Editing a nanobody against a SAM-dependent methyltransferase

The starting design was a 112-residue nanobody, modelled with its three binding loops (CDRs) lying across strands of a SAM-dependent methyltransferase from Pseudomonadota. All structures and binding effects here were computed, not measured.

Target sequence: METARAEAARRGLGNLDVRRGSAETLPCPDAAFDLVVTRHSAHHWHDVATGLREARRVLKPGGLAVIMDVVTPGSALLDTWLQSLELLRDPSHVRNYSVEEWRKMLAVAGFGPVTTSRFRLRLEFSSWIRRMNTPEVHVQAIRSLQGRAGAEIVRHFEMEADGSFTLDTMLMAAEG

Starting binder: EVQLVESGGGLVQAGGSLRLSCVASGIGYPLQFMAWYRQPPGNERDWVATIVLTYTFYADSVKGRFTVSRDNAKNTLYLQMNSLEPEDTATYYCWDIAHYIWGQGTLVTVSS

Modelled complex:
């Protein structure tokens, strides 16, 4: 069983609370928050549309939803590569979406204007593996794939000899 | 290794002002999503203010008195605290929400 995660924050209650819960069924009333945050967890959501509708539901009118996540590059090759490594590292992985896919999903969920920032994030291999307690057989599979990576993959992900690499992340702020 | 270091705390008389700074070192990215928290003596950490992109959010207890701002050229987050009250006494922490990094804290004491 995989648990999707979302974080919600409150304004007007005297505190900003960071809460963890399933994105598809947030344990929060309608229009309760000024700010809803999901950080590096949306790629685990089984039903993104429902998760975004829940984020919209708990958000006050005029509130802000902030999504931070790993994003897939535009090419099918780079996308397939990224998803493969993420799944081997963490079996609860579902999907890294592109920035354009996120914009579309947010619009369908009823959010207004979206501001997007993109970043490159270097991941140190040993700590990246340790953080998810990745099984050794999966670590060996990741290393095997990295050893066979073509030039385009090596270049985009800035792959290093020890397996460390750099991927794409984004921060999106969507008005409710 | 990214590190956040707060400064600017100290002893101040009620009604006074302080400006706290939080400097990020070892950082290769802009400070996009940051917060200030405070921990009064013997209590849990309370949220004070958040800045994300161009948006700011404040706890009701500080609204109108505190202002959060950021200078990405200097990798620095600021908290301007005006009209300080004894209940503002706390250790103040900055938090990089995007990367889950906390600073070490800076003590603010407001005397009556």

Numbering runs sequentially along each chain, not by an antibody scheme. In CDR1, P30 and Q32 rested on target F119, and F33 on target V37, V66, M68 and L171. In CDR2, V52, L53, Y55 and F57 covered neighbouring strand residues, while in CDR3, I97, A98 and Y100 gathered around target R39.

Trial 1 gave the binder P30A/Y58F/Y100H, and its predicted affinity held roughly steady. The pose shifted, and A30 only grazed target F119, while H100 stayed against target R39 and added a hydrogen bond. Binder position 58 made no lasting contact either way. Loss and gain may have cancelled, and the starting design remained the running best.

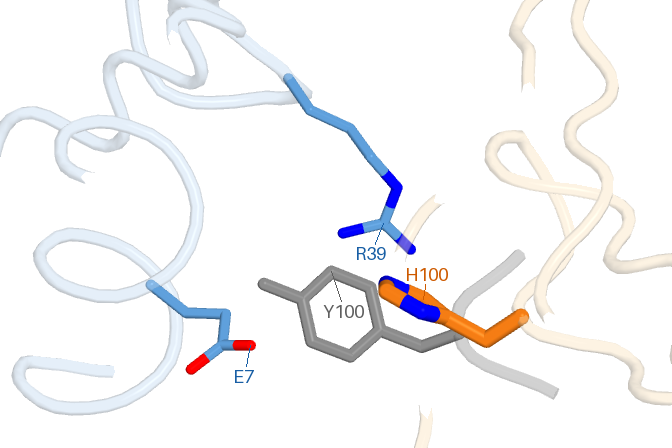
Y100H beside target E7 and R39, with the old side chain gray, the new one orange and target residues blue. Dashes in these pictures mark polar contacts in a single prediction; the text follows the consensus of the predictions, so the two can differ.

Given F33N/A59S in trial 2, the binder was expected to bind worse. F33 had covered target V37, V66, M68 and L171, but in a shifted pose N33 reached only L171. Binder position 59 stayed off the interface. A small polar amide was probably a poor substitute for a ring on this hydrophobic patch.

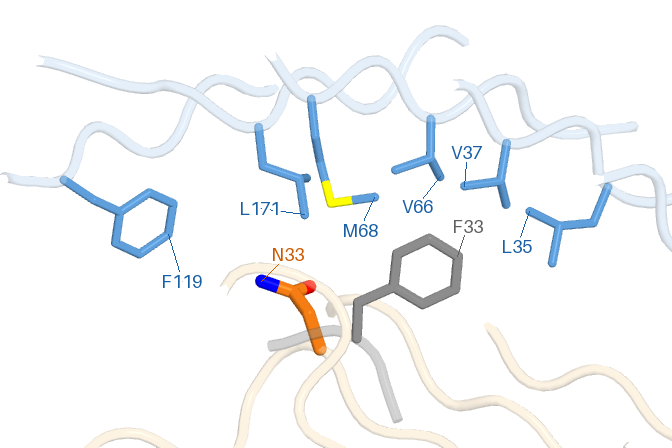
F33N with target L35, V37, V66, M68, F119 and L171.

The T56P/F57Y variant of trial 3, set against the running best, was a weaker predicted binder. The pose moved, and Y57 lost the packing F57 had made on target D34, L35 and L64. The added hydroxyl may have fitted poorly, or P56, though itself out of contact, may have bent the loop.

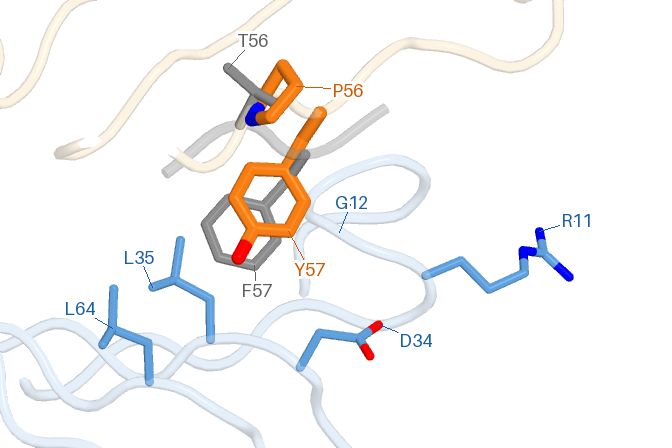
F57Y and T56P with target R11, G12, D34, L35 and L64.

With Q32W/T56Y/H99E in trial 4, the modelled binder appeared to bind far less tightly. Previously Q32 had lain on target F119, H99 had brushed target R39, and T56 had lacked a steady partner. Tryptophan may have been too bulky, but no reliable pose emerged to show the cause.

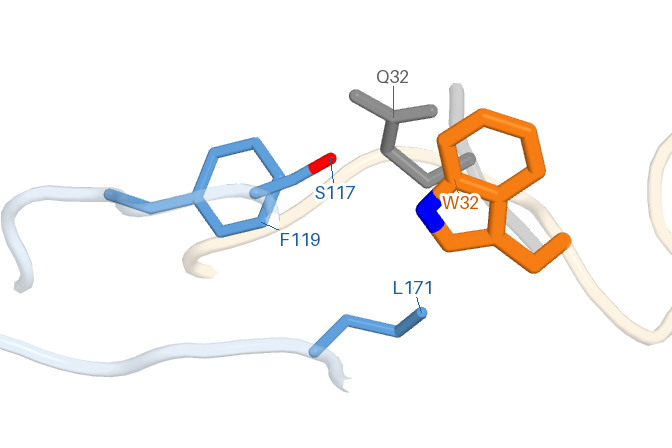
Q32W with target S117, F119 and L171.

When the binder carried F33N/Y55V/A98K in trial 5, its predicted affinity fell sharply, and its placement became uncertain. Gone were the F33 ring and Y55, which had touched target L64 and hydrogen-bonded to target E175. Lysine also brought positive charge to a position whose backbone had bonded to the positive target R39. Any of these could have hurt.

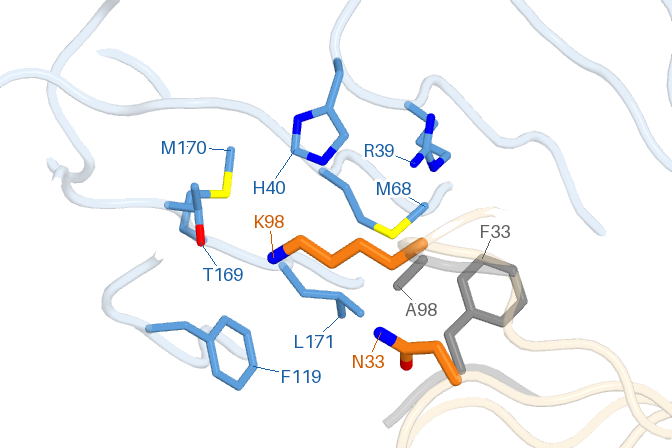
F33N and A98K, laid onto the earlier pose, with target R39, H40, M68, F119 and L171.

Given F33Q/F57Y/A59S in trial 6, the binder was predicted to bind much worse, with no trustworthy pose. Both F33, on the target's hydrophobic patch, and F57, on target D34, L35 and L64, had become more polar. Together with trials 2 and 3, this suggested that these sites preferred plain aromatic rings.

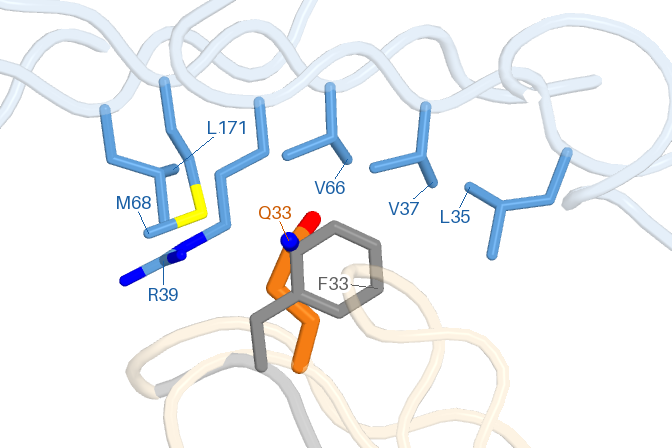
F33Q with target L35, V37, R39, V66, M68 and L171.

In trial 7, the Y55D/I97L variant was computed to be far weaker than the running best and could not be placed reliably. I97 had bonded to target R39 through its backbone, which leucine could also do. Aspartate was the likelier problem, removing the ring from target L64 and putting negative charge near target E175.

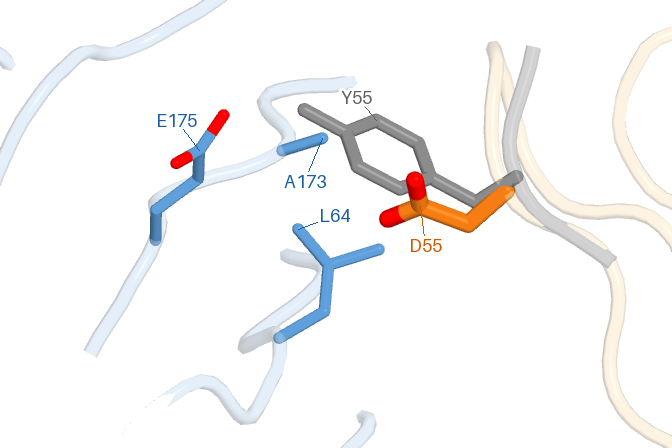
Y55D, laid onto the earlier pose, with target L64, A173 and E175.

With L53Q/I97E in trial 8, the binder was predicted to bind more tightly. Q53 kept leucine's packing on target T115 and L171 and added hydrogen bonds to target S117 and the T115 backbone. E97 retained the backbone bond to target R39, while the pose shifted and F33 left target L171. The new bonds plausibly helped, though neither edit was tested alone. Both entered the running best.

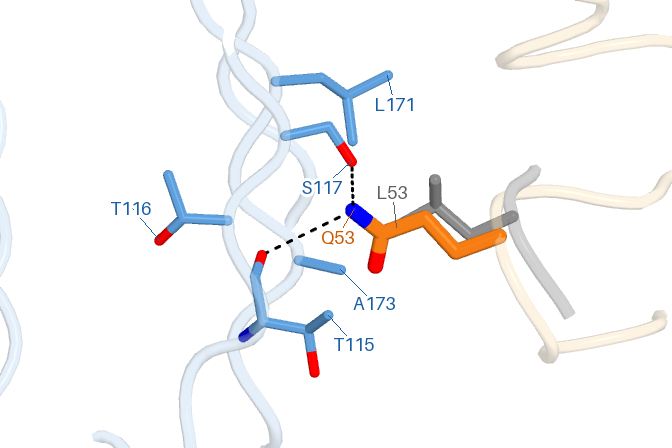
L53Q with target T115, T116, S117, L171 and A173.

Once the binder carried T50L/V52T/Y100M in trial 9, its computed affinity dropped steeply, leaving no dependable pose. T50 had skimmed target R11, G12 and L35, V52 had sat on target V66 and L171, and Y100 on target R39. Crowding by leucine or a threonine hydroxyl on a hydrophobic surface might explain the drop, but the cause remained unresolved.

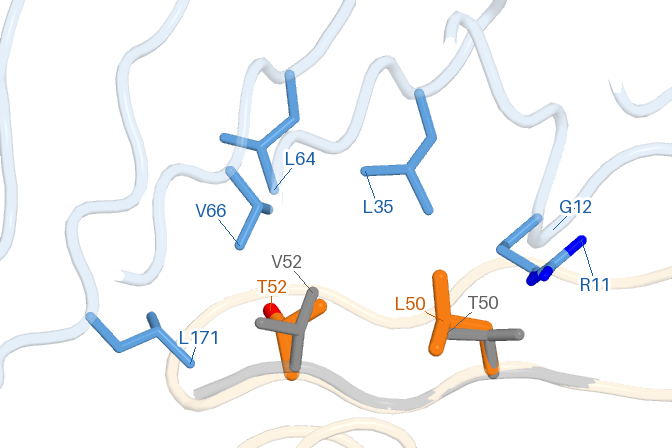
V52T and T50L, laid onto the earlier pose, with target R11, G12, L35, V66 and L171.

Given T50V/A98G/Y100A in trial 10, the binder was expected to bind much as before, and the edits were not kept. V50 remained peripheral, G98 lost the backbone bond to target R39, and A100 scarcely reached that arginine. New contacts from Y29 to target F119 and from Q32 to target S117 may have compensated.

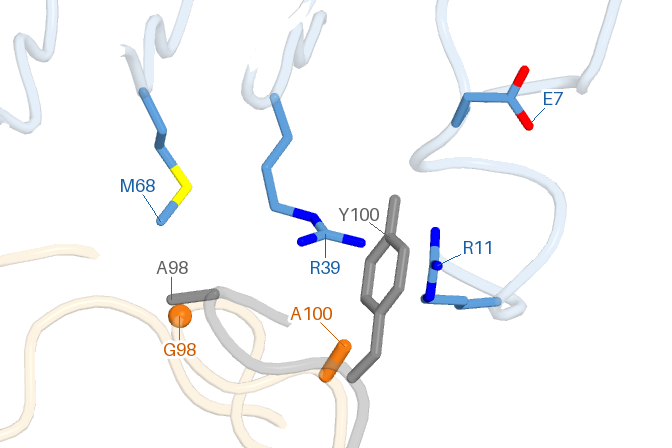
A98G and Y100A with target E7, R11, R39 and M68.

The E97N/Y100L variant of trial 11 was predicted to be about equivalent to the running best, which stayed. N97 kept the backbone bond to target R39 and added another hydrogen bond, and L100 leaned on R39 as tyrosine had. In the shifted pose, however, A98 lost its bond to R39 and F57 left target L35, perhaps offsetting the gain.

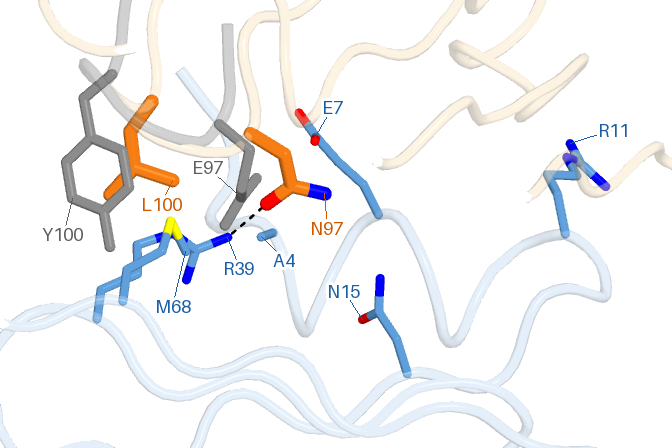
E97N and Y100L with target A4, E7, R11, N15, R39 and M68.

With F33Y/Y55H/F57S in trial 12, the modelled binder appeared to hold far less tightly, and no credible pose was found. Three rings spanning target residues such as L35, L64 and V66 had become more polar or smaller at once. Lost hydrophobic packing was a reasonable inference, though no single edit could be blamed.

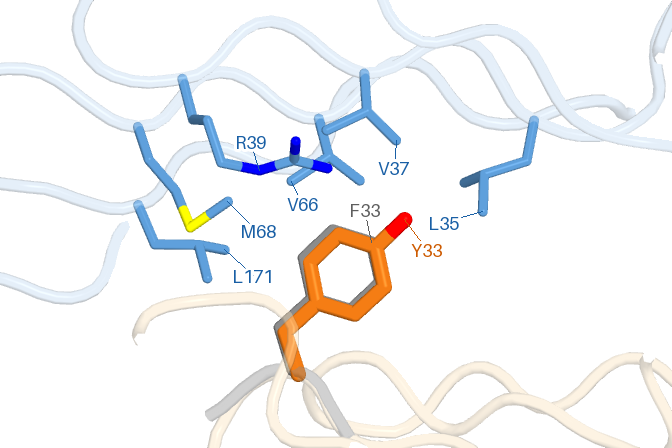
F33Y with target L35, V37, R39, V66, M68 and L171.

Trial 13 introduced Q53L/Y55S/E97F, and predicted affinity fell. L53 touched target T115 but lacked glutamine's hydrogen bonds. S55 gave up tyrosine's contacts with target A173 and E175 and hardly reached L64. F97 traded the backbone bond to target R39 for packing on target L13. The new packing, here and in CDR1, apparently did not repay these losses.

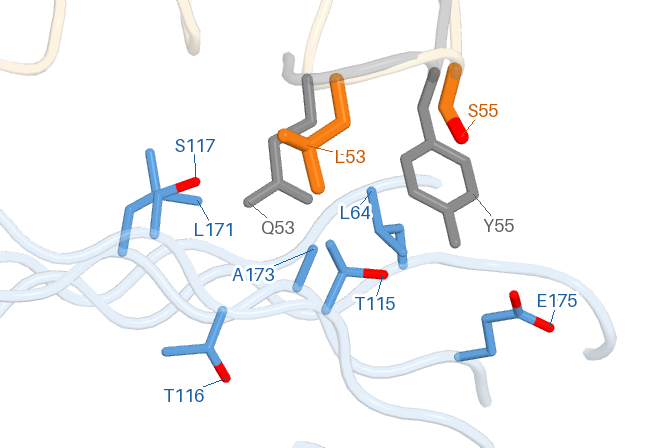
Q53L and Y55S with target L64, T115, S117, L171, A173 and E175.

Given P30G/Q53F/T54R in trial 14, the binder was expected to bind better. F53 surrendered glutamine's hydrogen bonds but spread across target T115, T116, S117, L171, M172 and A173. Where T54 had lacked a steady partner, R54 hydrogen-bonded to target T115 and formed a salt bridge with target E175. G30 largely released target F119, which Y29 took up, and E97 gained a salt bridge to target R39. Broader packing and paired charges probably outweighed contacts lost by Q32, V52 and Y55. All three edits joined the running best.

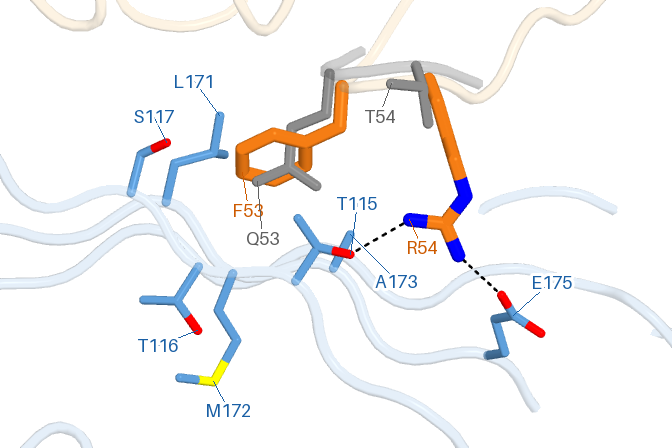
Q53F and T54R with target T115, T116, S117, L171, M172, A173 and E175.

The G28N/Q32L variant of trial 15 was a stronger predicted binder than the running best, and replaced it. Q32 had by then only brushed target S117, F119 and L171, whereas L32 settled against F119 and L171. N28 lost glycine's faint contact with F119. Leucine's match to these hydrophobic partners was the likelier benefit, though the edits were not separated.

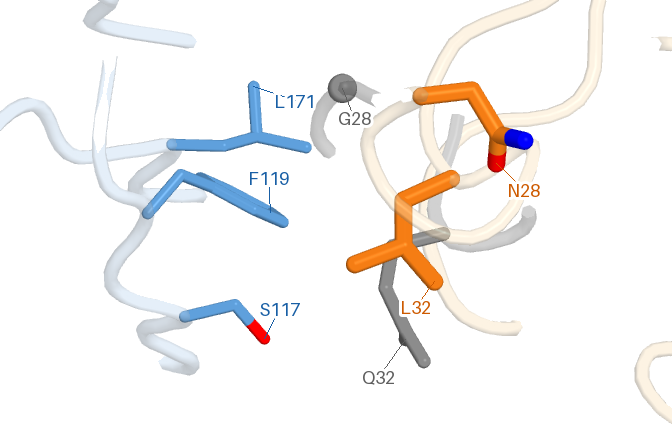
Q32L and G28N with target S117, F119 and L171.

With A98I/Y100E in trial 16, the modelled binder appeared to bind about as tightly, so the running best stood. A98 had grazed target H40 and M68, while I98 reached target F119. E100 stayed against target R39, exchanging tyrosine's hydrogen bond for a salt bridge. Y29 lost a hydrogen bond to target T169, possibly cancelling the gains.

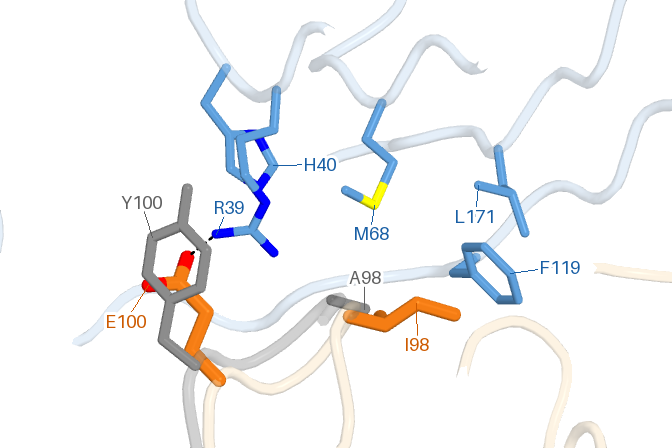
A98I and Y100E with target R39, H40, M68, F119 and L171.

When the binder carried F53L/Y55T/Y100D in trial 17, its predicted affinity fell a long way. L53 covered only target T115 and L171, T55 kept target L64 but lost E175, and D100 hardly met target R39. R54 also lost its salt bridge, and L32 and F33 came off target L171. Shrinking these side chains together seemed to loosen their neighbours too.

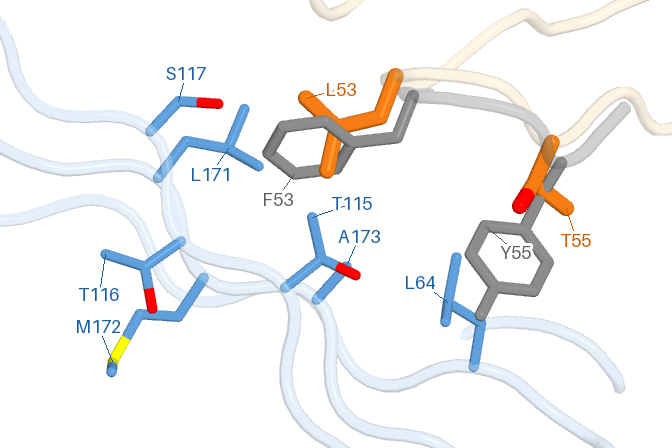
F53L and Y55T with target L64, T115, S117, L171, M172 and A173.

The overall best was the design from trial 15. It differed from the start by G28N/P30G/Q32L/L53F/T54R/I97E and was predicted to bind far better, with a confidently modelled interface.

Final binder: EVQLVESGGGLVQAGGSLRLSCVASGINYGLLFMAWYRQPPGNERDWVATIVFRYTFYADSVKGRFTVSRDNAKNTLYLQMNSLEPEDTATYYCWDEAHYIWGQGTLVTVSS

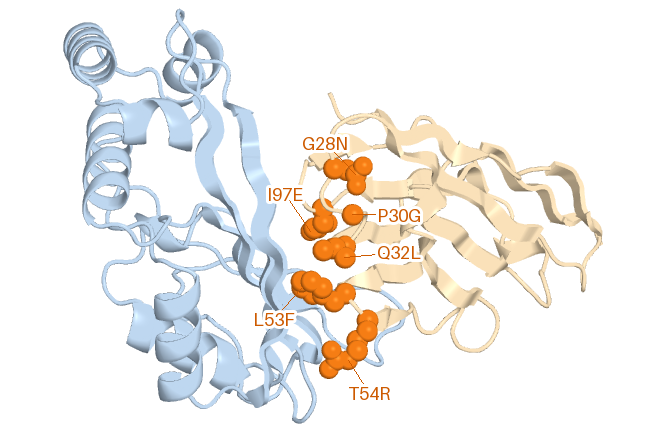
The final complex, target pale blue and binder pale orange, with side chains that differ from the start as orange spheres.

The predictions favored hydrophobic cover over the target's strands: binder F33 on target V37, V66, M68 and L171, V52 on target V66, and F57 on target L35 and L64. They also favored a broad ring at binder position 53, leucine at 32 against target F119 and L171, and Y29 beside F119. Polar partners completed the interface, with binder R54 and Y55 engaging target E175, and E97 pairing with target R39 despite the like charge of nearby target E7. Binder positions 98 and 100 accepted several side chains without clear gain.

The predictions argued against making binder F33 or F57 more polar, or replacing Y55 with something smaller or acidic. Because every trial combined edits, these preferences remained inferences about individual positions.